# Shaping a minibinder against a Psilocybe crystallin-like protein

The surface covered by the binder consisted mostly of loops, with acidic side chains on one stretch and prolines, a tyrosine and asparagines on another. It belonged to a beta/gamma crystallin 'Greek key' domain-containing protein from Psilocybe, of which the sequence below may be a single domain.

Target sequence: MYFTTQFAGLLMALAASTISAQAAAVTARDSLAHLTVVFYDEVNFSGSVYAPTTIAPTVCQDLPAEWAGRPESVQISAGYSCTFFARSHCEGLGVTLTGSSSNLPANTNPPLYNNIDSFSCNRL

Starting minibinder, 63 residues: NPFDAKFTDEQIVEYGFAGRRGMVRFAARAARSPDLGKVARKREKFLAYYSELKRRYEALLAR

The two are predicted to dock like this:
């Protein structure tokens, strides 16, 4: 428990700190490259906020009933494009955005005017 | 005007059906909202948009 245990504890602490720092750096890099989407129910990133927590590229996500048709602005993490659908399950015609929109009704064609029910994203 | 969007026939069909579902969903949100002024403003803009889309959908069907 003398030198070896203290070095093993220190090395595990350094390795845990290094692994935690590399894991945090990898997690931070993965978060920077990680898909995040944040919906707001008012324009200009205002009002109530909904950030889905179980999203992944190529995977369709339905908005929960409280948020379906509610978004008016959206933030999309850098390096992703997202397609938004007026139906659940990413069915029908979608509108693709290559970044955040401060005014979904005004800045989309056709307008995403309180009609987003589902979305899916792809890495650029 | 957010309602100046150009719609293809496919988009008119797609979003023409969205209007009725949107009205039911909007009513459910309005029932839970404490801000009646915000609800009334959003309802007016929503109805204007989807009434025009419905009009275009009906015109398409009449061709």
């Amino acid at each position: 428990m003398y030198f070896t245990t203290q070095f093993a504890g220190l090395l595990m602490a350094l390795a845990a700190s290094t692994i935690s720092a590399q894991a945090a750096a990898v997690t931070a890099r993965d978060s920077l490259a990680h898909l995040t989407v944040v919906f707001y129910d008012e324009v200009n990133f205002s009002g109530s906020v909904y950030a889905p927590t179980t999203i992944a590229p190529t995977v369709c996500q339905d908005l929960p009933a409280e948020w379906a048709g509610r978004p008016e602005s959206v933030q999309i993490s850098a390096g992703y494009s997202c397609t938004f659908f007026a139906r659940s399950h990413c069915e029908g015609l979608g509108v693709t955005l290559t970044g955040s929109s401060s005014n979904l009704p005004a800045n989309t064609n056709p307008p995403l005017y309180n009609n987003i029910d589902s979305f899916s994203c792809n890495r650029l | 005007n957010p309602f100046d969007a150009k719609f293809t026939d496919e988009q008119i069909v797609e979003y023409g059906f969205a209007g009725r579902r949107g009205m039911v969903r909007f009513a459910a949100r309005a029932a839970r909202s404490p801000d009646l002024g915000k609800v009334a403003r959003k309802r007016e803009k929503f109805l204007a948009y989807y009434s025009e889309l419905k009009r275009r959908y009906e015109a398409l069907l009449a061709r």

The binder met this surface with an N-terminal loop and two helices. A script chose the mutations, and each mutant was compared with the template, the best design up to that point. Every structure and every verdict on binding here came from prediction rather than experiment.

## Contacts along the two helices

The first mutant carried E14W, in helix 1. The binder's E14 had formed a salt bridge with the target's R87 and rested against G92 and L93. The mutation was predicted to diminish binding, and the starting design remained the template. The mutant could not be placed reliably on the target. Tryptophan cannot supply a negative partner for R87, and its bulk may also have fitted poorly.

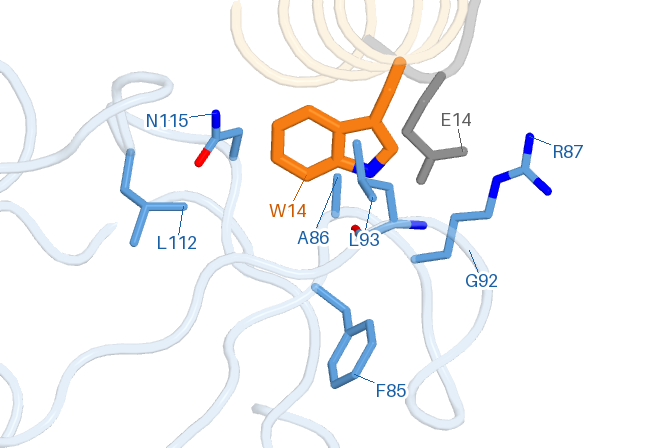
E14W near the target's R87, G92 and L93, with the old side chain gray, the new one orange and target residues blue, as in all the close-ups. Dashes in these pictures mark polar contacts in a single prediction; the text counts only contacts that most of the models share.

K42H, in helix 2, replaced a lysine that had formed a salt bridge with the target's E72 and a hydrogen bond to the backbone of D41. Predicted binding fell, and the template was kept. No dependable binding mode emerged. Histidine is shorter and mostly uncharged, so it probably could not serve this acidic patch as lysine had.

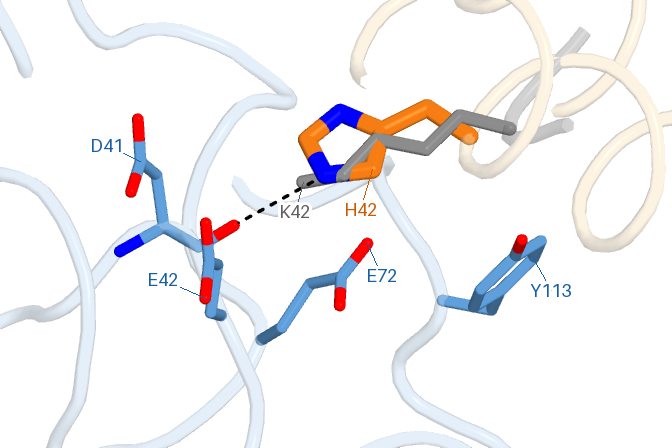
K42H with the target's D41, E42 and E72.

Y49L+Y50I changed neighboring tyrosines in helix 2. Y49 had lain against the target's P111 and Y113, while Y50 had hydrogen-bonded to N115 and the backbone of Y113. The pair was predicted to diminish binding and was discarded. The mutant's position was uncertain. Aliphatic side chains offer neither a flat ring nor a hydroxyl, and either loss could have mattered.

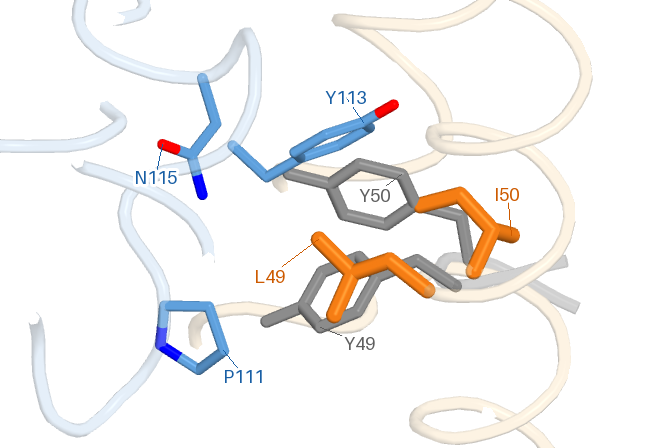
Y49L+Y50I beside the target's P111, Y113 and N115.

Next came Y15F+R21D, in helix 1. Y15 had touched the target's A86 and P110, and R21 had paired with D117 and hydrogen-bonded to the backbone of A86. Modelled binding was diminished, so neither mutation was kept. The prediction settled on no trustworthy arrangement. An aspartate near D117 might have been repelled, although the lost tyrosine hydroxyl could not be excluded as a cause.

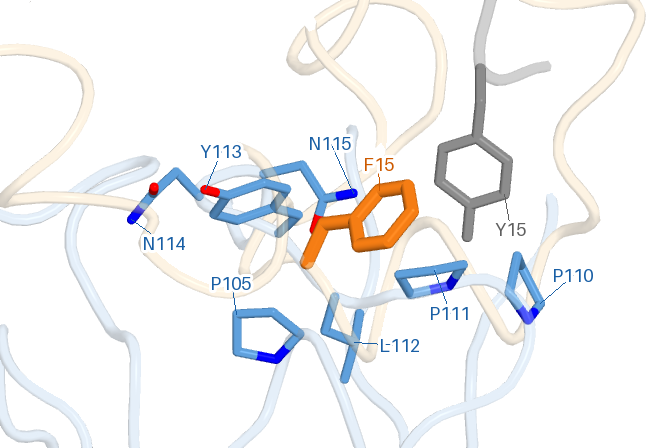
Y15F, overlaid on the template's pose, with target residues including P110, P111 and N115.

R21Y+R25Q substituted the helix 1 arginines that had shared the target's D117 as a salt-bridge partner. R21 had also bonded to the backbone of A86, and R25 had leaned on A68. This mutant was expected to diminish binding and was dropped. Its placement was unreliable. Both replacements were neutral, which plausibly left D117 without a complementary charge.

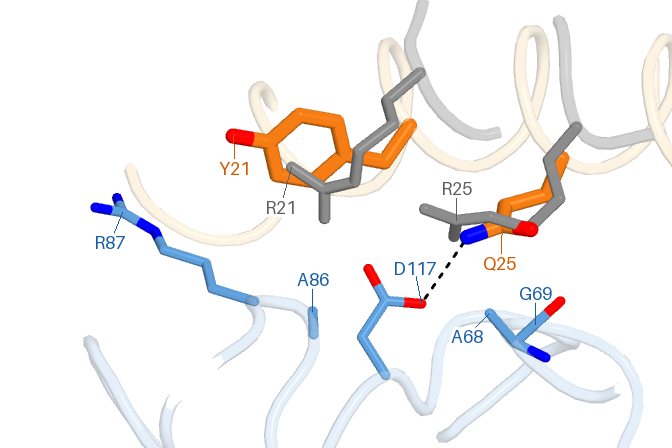
R21Y+R25Q with the target's A68, A86, R87 and D117.

## The N-terminal loop and the helical contacts

A5P+K42R combined a change in the binder's loop, where A5 had touched the target's P111, with a change to the lysine that engaged D41 and E72. The prediction was for diminished binding, and the template stood. No clear complex was obtained. Arginine preserved the charge, so either its different shape suited the site less well or proline constrained the loop unfavorably.

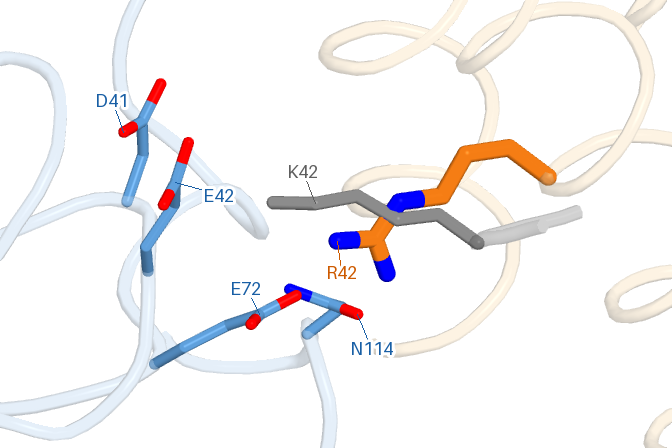
K42R, overlaid on the template's pose, near the target's D41, E42 and E72.

In F3E+E14W+R29G, the loop residue F3 had made no lasting target contact. In helix 1, E14 had met the target's R87, G92 and L93, and R29 had rested against R70. Together the mutations were predicted to diminish binding, and they were rejected. The mutant lacked a credible docking position. E14W had already been unfavorable alone, so little could be learned about its companions, though glycine generally weakens helices.

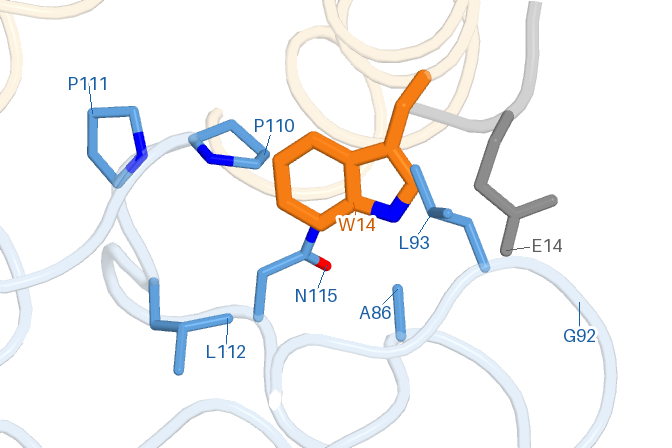
E14W with target residues including A86, G92 and L93.

E10A+A18S+R25A lay entirely in helix 1. E10 had contacted the target's L93, A18 had only grazed A86, and R25 had touched A68 while pairing with D117. Computed binding dropped, leaving the starting design as the template. Where the mutant would sit remained unclear. Losing the R25 salt bridge was a reasonable suspect, consistent with the earlier glutamine mutant, but neither had isolated that position.

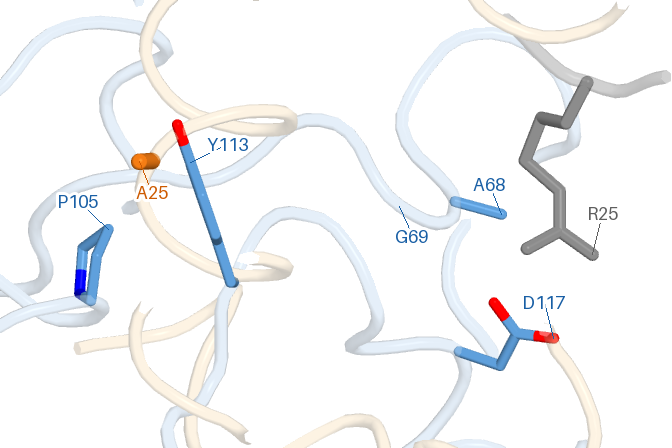
R25A, overlaid on the template's pose, with the target's A68, G69 and D117.

F7W+G22N+F46L spanned the loop and both helices. F7 had sat against the target's P110 and P111, G22 had had no persistent partner, and F46 had touched N114. The combination was predicted to boost binding and became the template.

W7 kept the proline contacts and added a hydrogen bond to the target's N109. N22 bonded to the backbone of N114, and L46 reached both Y113 and N114. Elsewhere, the binder's Y49 gained a hydrogen bond to the backbone of P111, while Y50 lost its bond to N115. Tryptophan seemed well suited because it offers a broad ring for prolines along with a hydrogen-bond donor, but the gain belonged to the whole set.

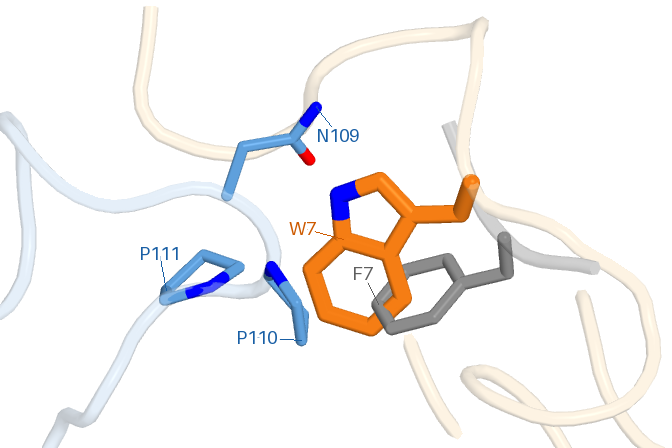
F7W beside the target's N109, P110 and P111.

## The acidic patch and positions outside the interface

K38R altered helix 2. In the template, K38 had formed salt bridges with the target's D41 and E42 while lying near the positive R70. This single mutation was predicted to boost binding and was carried forward.

R38 kept the contact and salt bridge with the target's E42, and the close approach to R70 was no longer seen. The binder's E14 also gained contact with G92, N22 with N115, and R29 a hydrogen bond to the backbone of G69. Arginine may have presented its charge to the acidic patch in a better position, letting the rest of the binder settle.

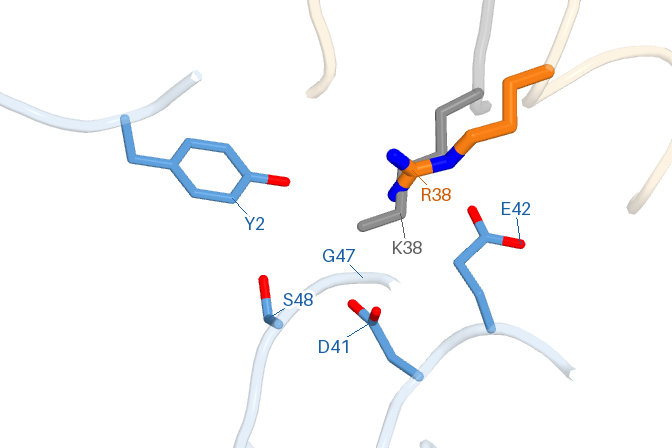
K38R with target residues including D41 and E42.

G16Y+P34T changed a helix 1 residue and a residue in the loop between the helices, neither of which had touched the target consistently. A boost in binding was predicted, and this mutant became the template. The new side chains made no stable target contacts either. The binder even lost the R21 salt bridge to the target's D117, along with the E14 contact with G92 and the N22 contact with N115. The contacts did not explain the gain, though replacing a helical glycine might have steadied the fold.

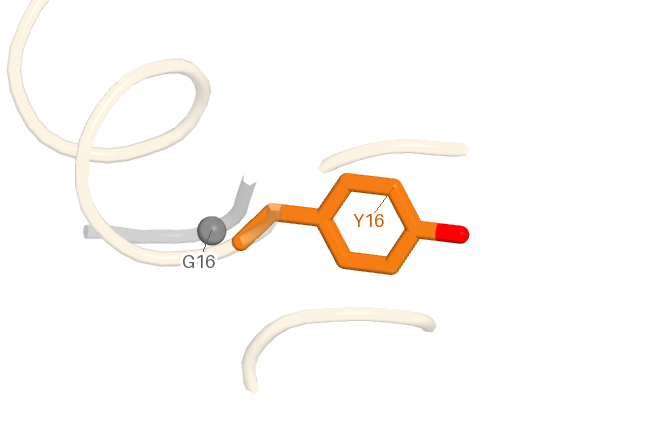
G16Y, with no target residue near enough to be drawn.

R25L+R29L+R38E replaced arginines on both helices. R25 had engaged the target's A68 and D117, R29 had lain against the like-charged R70, and R38 had formed salt bridges with D41 and E42. Binding was predicted to diminish sharply, and the template was retained. No convincing complex was found. The mutant removed a partner for D117 and put a negative charge where the binder had faced acidic residues, which probably outweighed any relief of repulsion near R70.

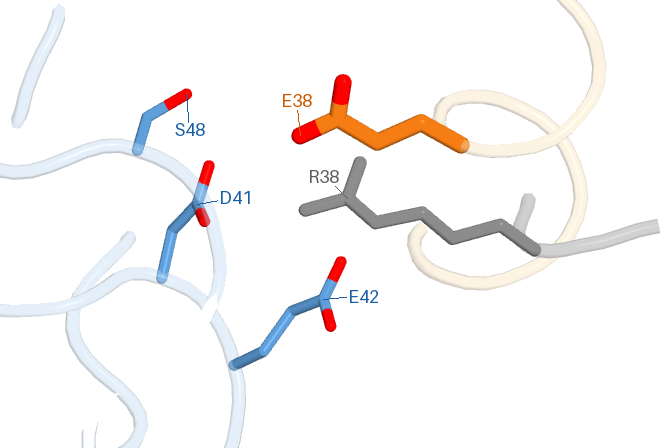
R38E with the target's D41, E42 and S48.

## Around the target's Y113 and N114

Y49F removed the hydroxyl from the helix 2 tyrosine that rested against the target's P111 and Y113. Predicted binding was essentially unchanged, so the template kept its tyrosine. F49 made the same contacts, and the binder's L46 regained contact with Y113. The hydroxyl therefore appeared dispensable.

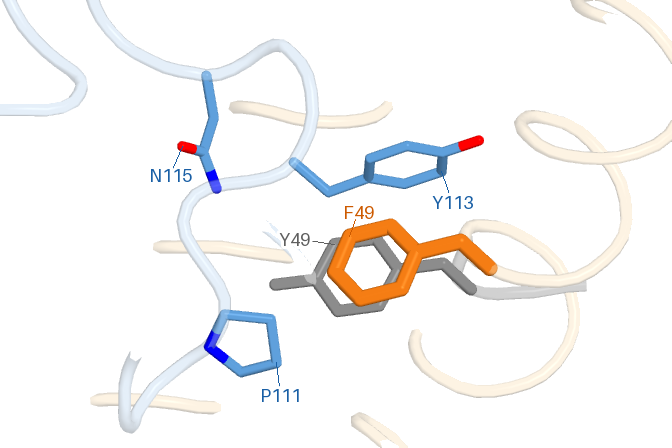
Y49F beside the target's P111, Y113 and N115.

E10D+Y49H shortened the glutamate that touched the target's L93 and exchanged the ring that met P111 and Y113. The pair left modelled binding about level and was not adopted. D10 only brushed L93, while H49 retained Y113 but not P111. These lost contacts seemed to matter little. Position 49 had now tolerated different aromatic rings, whereas leucine had been tried only alongside Y50I.

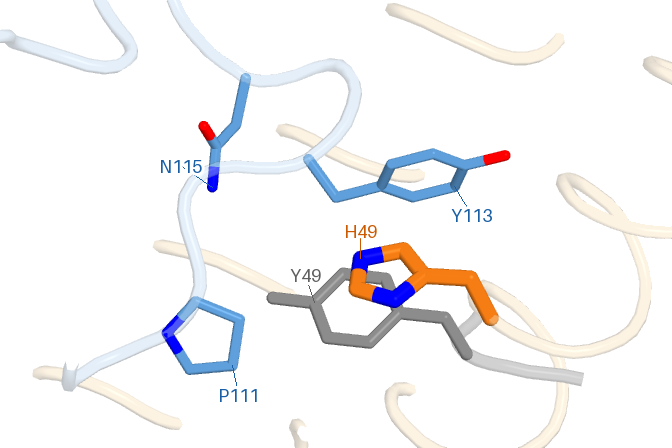
Y49H with the target's P111, Y113 and N115.

N22G+S51R restored the original glycine in helix 1 and changed a serine in helix 2. N22 had hydrogen-bonded to the backbone of the target's N114, and S51 had had no regular target contact. The mutant was predicted to boost binding and became the template.

G22 bonded to the target's N114 through its own backbone, while R51 found no steady partner. The binder's W7 regained its bond to N109, and R29 bonded to the backbone of A68, although Y15 lost A86 and R21 came near the positive R87. Asparagine was thus not needed at position 22, and glycine may have allowed a close approach. R51 could also have contributed, perhaps through helix stability or overall charge.

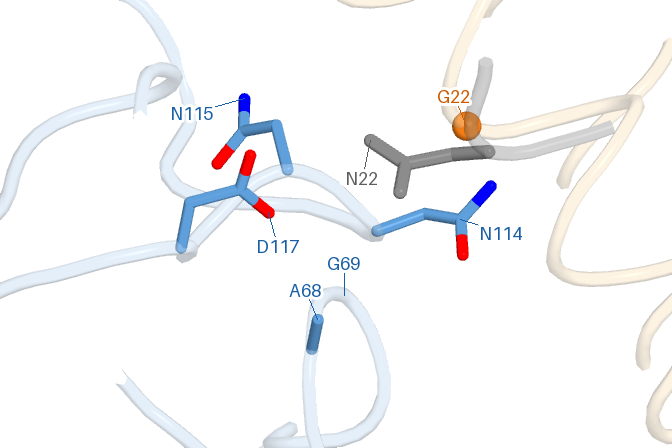
N22G with target residues including A68, N114 and N115.

A18T+K45R+L46R involved both helices. A18 had made glancing contact with the target's A86 and N115, K45 had just reached Y113, and L46 had nestled against Y113 and N114. The prediction showed greatly diminished binding, and the mutations were discarded.

T18 pressed against the target's A86, and R45 skimmed V43, E72 and Y113. R46 kept the leucine's contacts, paired with E72, and hydrogen-bonded to N114 and the backbone of G69. The binder's R21 recovered D117 and Y15 gained A86 and L93, but R29 lost its bond to N114 and R38 its bond to the backbone of D41. These contacts did not readily explain so large a drop. Burying a charge in place of leucine might have been costly, and added contacts were evidently no guarantee of a better design.

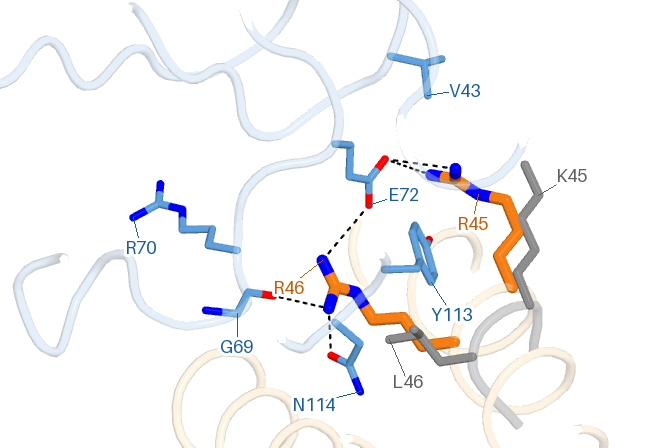
K45R+L46R with target residues including G69, E72, Y113 and N114.

## The resulting design and its interface

The best design was the template produced by N22G+S51R. It differed from the start by F7W+G16Y+P34T+K38R+F46L+S51R, had a confidently modelled interface, and was predicted to bind far better.

Final sequence: NPFDAKWTDEQIVEYYFAGRRGMVRFAARAARSTDLGRVARKREKLLAYYRELKRRYEALLAR

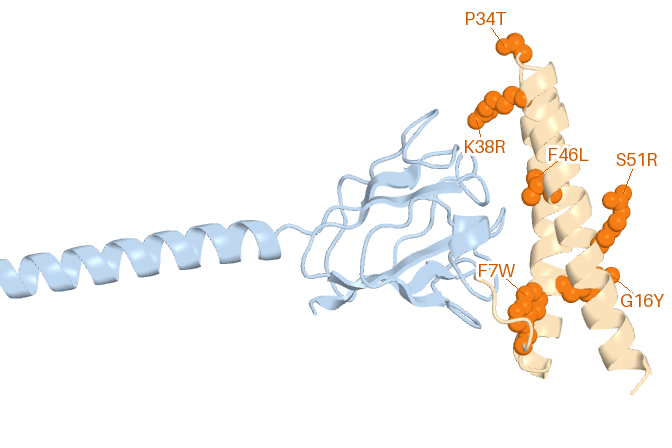
The whole final complex, with the target pale blue, the binder pale orange and the side chains that differ from the start as orange spheres.

The predictions favored positive side chains facing the target's acidic residues: the binder's R38 at D41 and E42, K42 at E42 and E72, and R25 at D117. They also favored glutamate at binder position 14, opposite the target's R87. The binder's R21 and R29 supplied hydrogen bonds to the target backbone, although R21 did not need its salt bridge to D117.

Along the target's loop from N109 to N114, the favored designs carried rings at binder positions 7, 15 and 49, with tryptophan at 7 and some freedom at 49. Leucine at 46 and glycine at 22 completed that face. The predictions disfavored tryptophan at 14 and histidine at 42, the clearest warnings because each was tested alone. From combined mutations, they also argued against stripping the helix 1 arginines, making position 38 acidic, or crowding arginines into positions 45 and 46.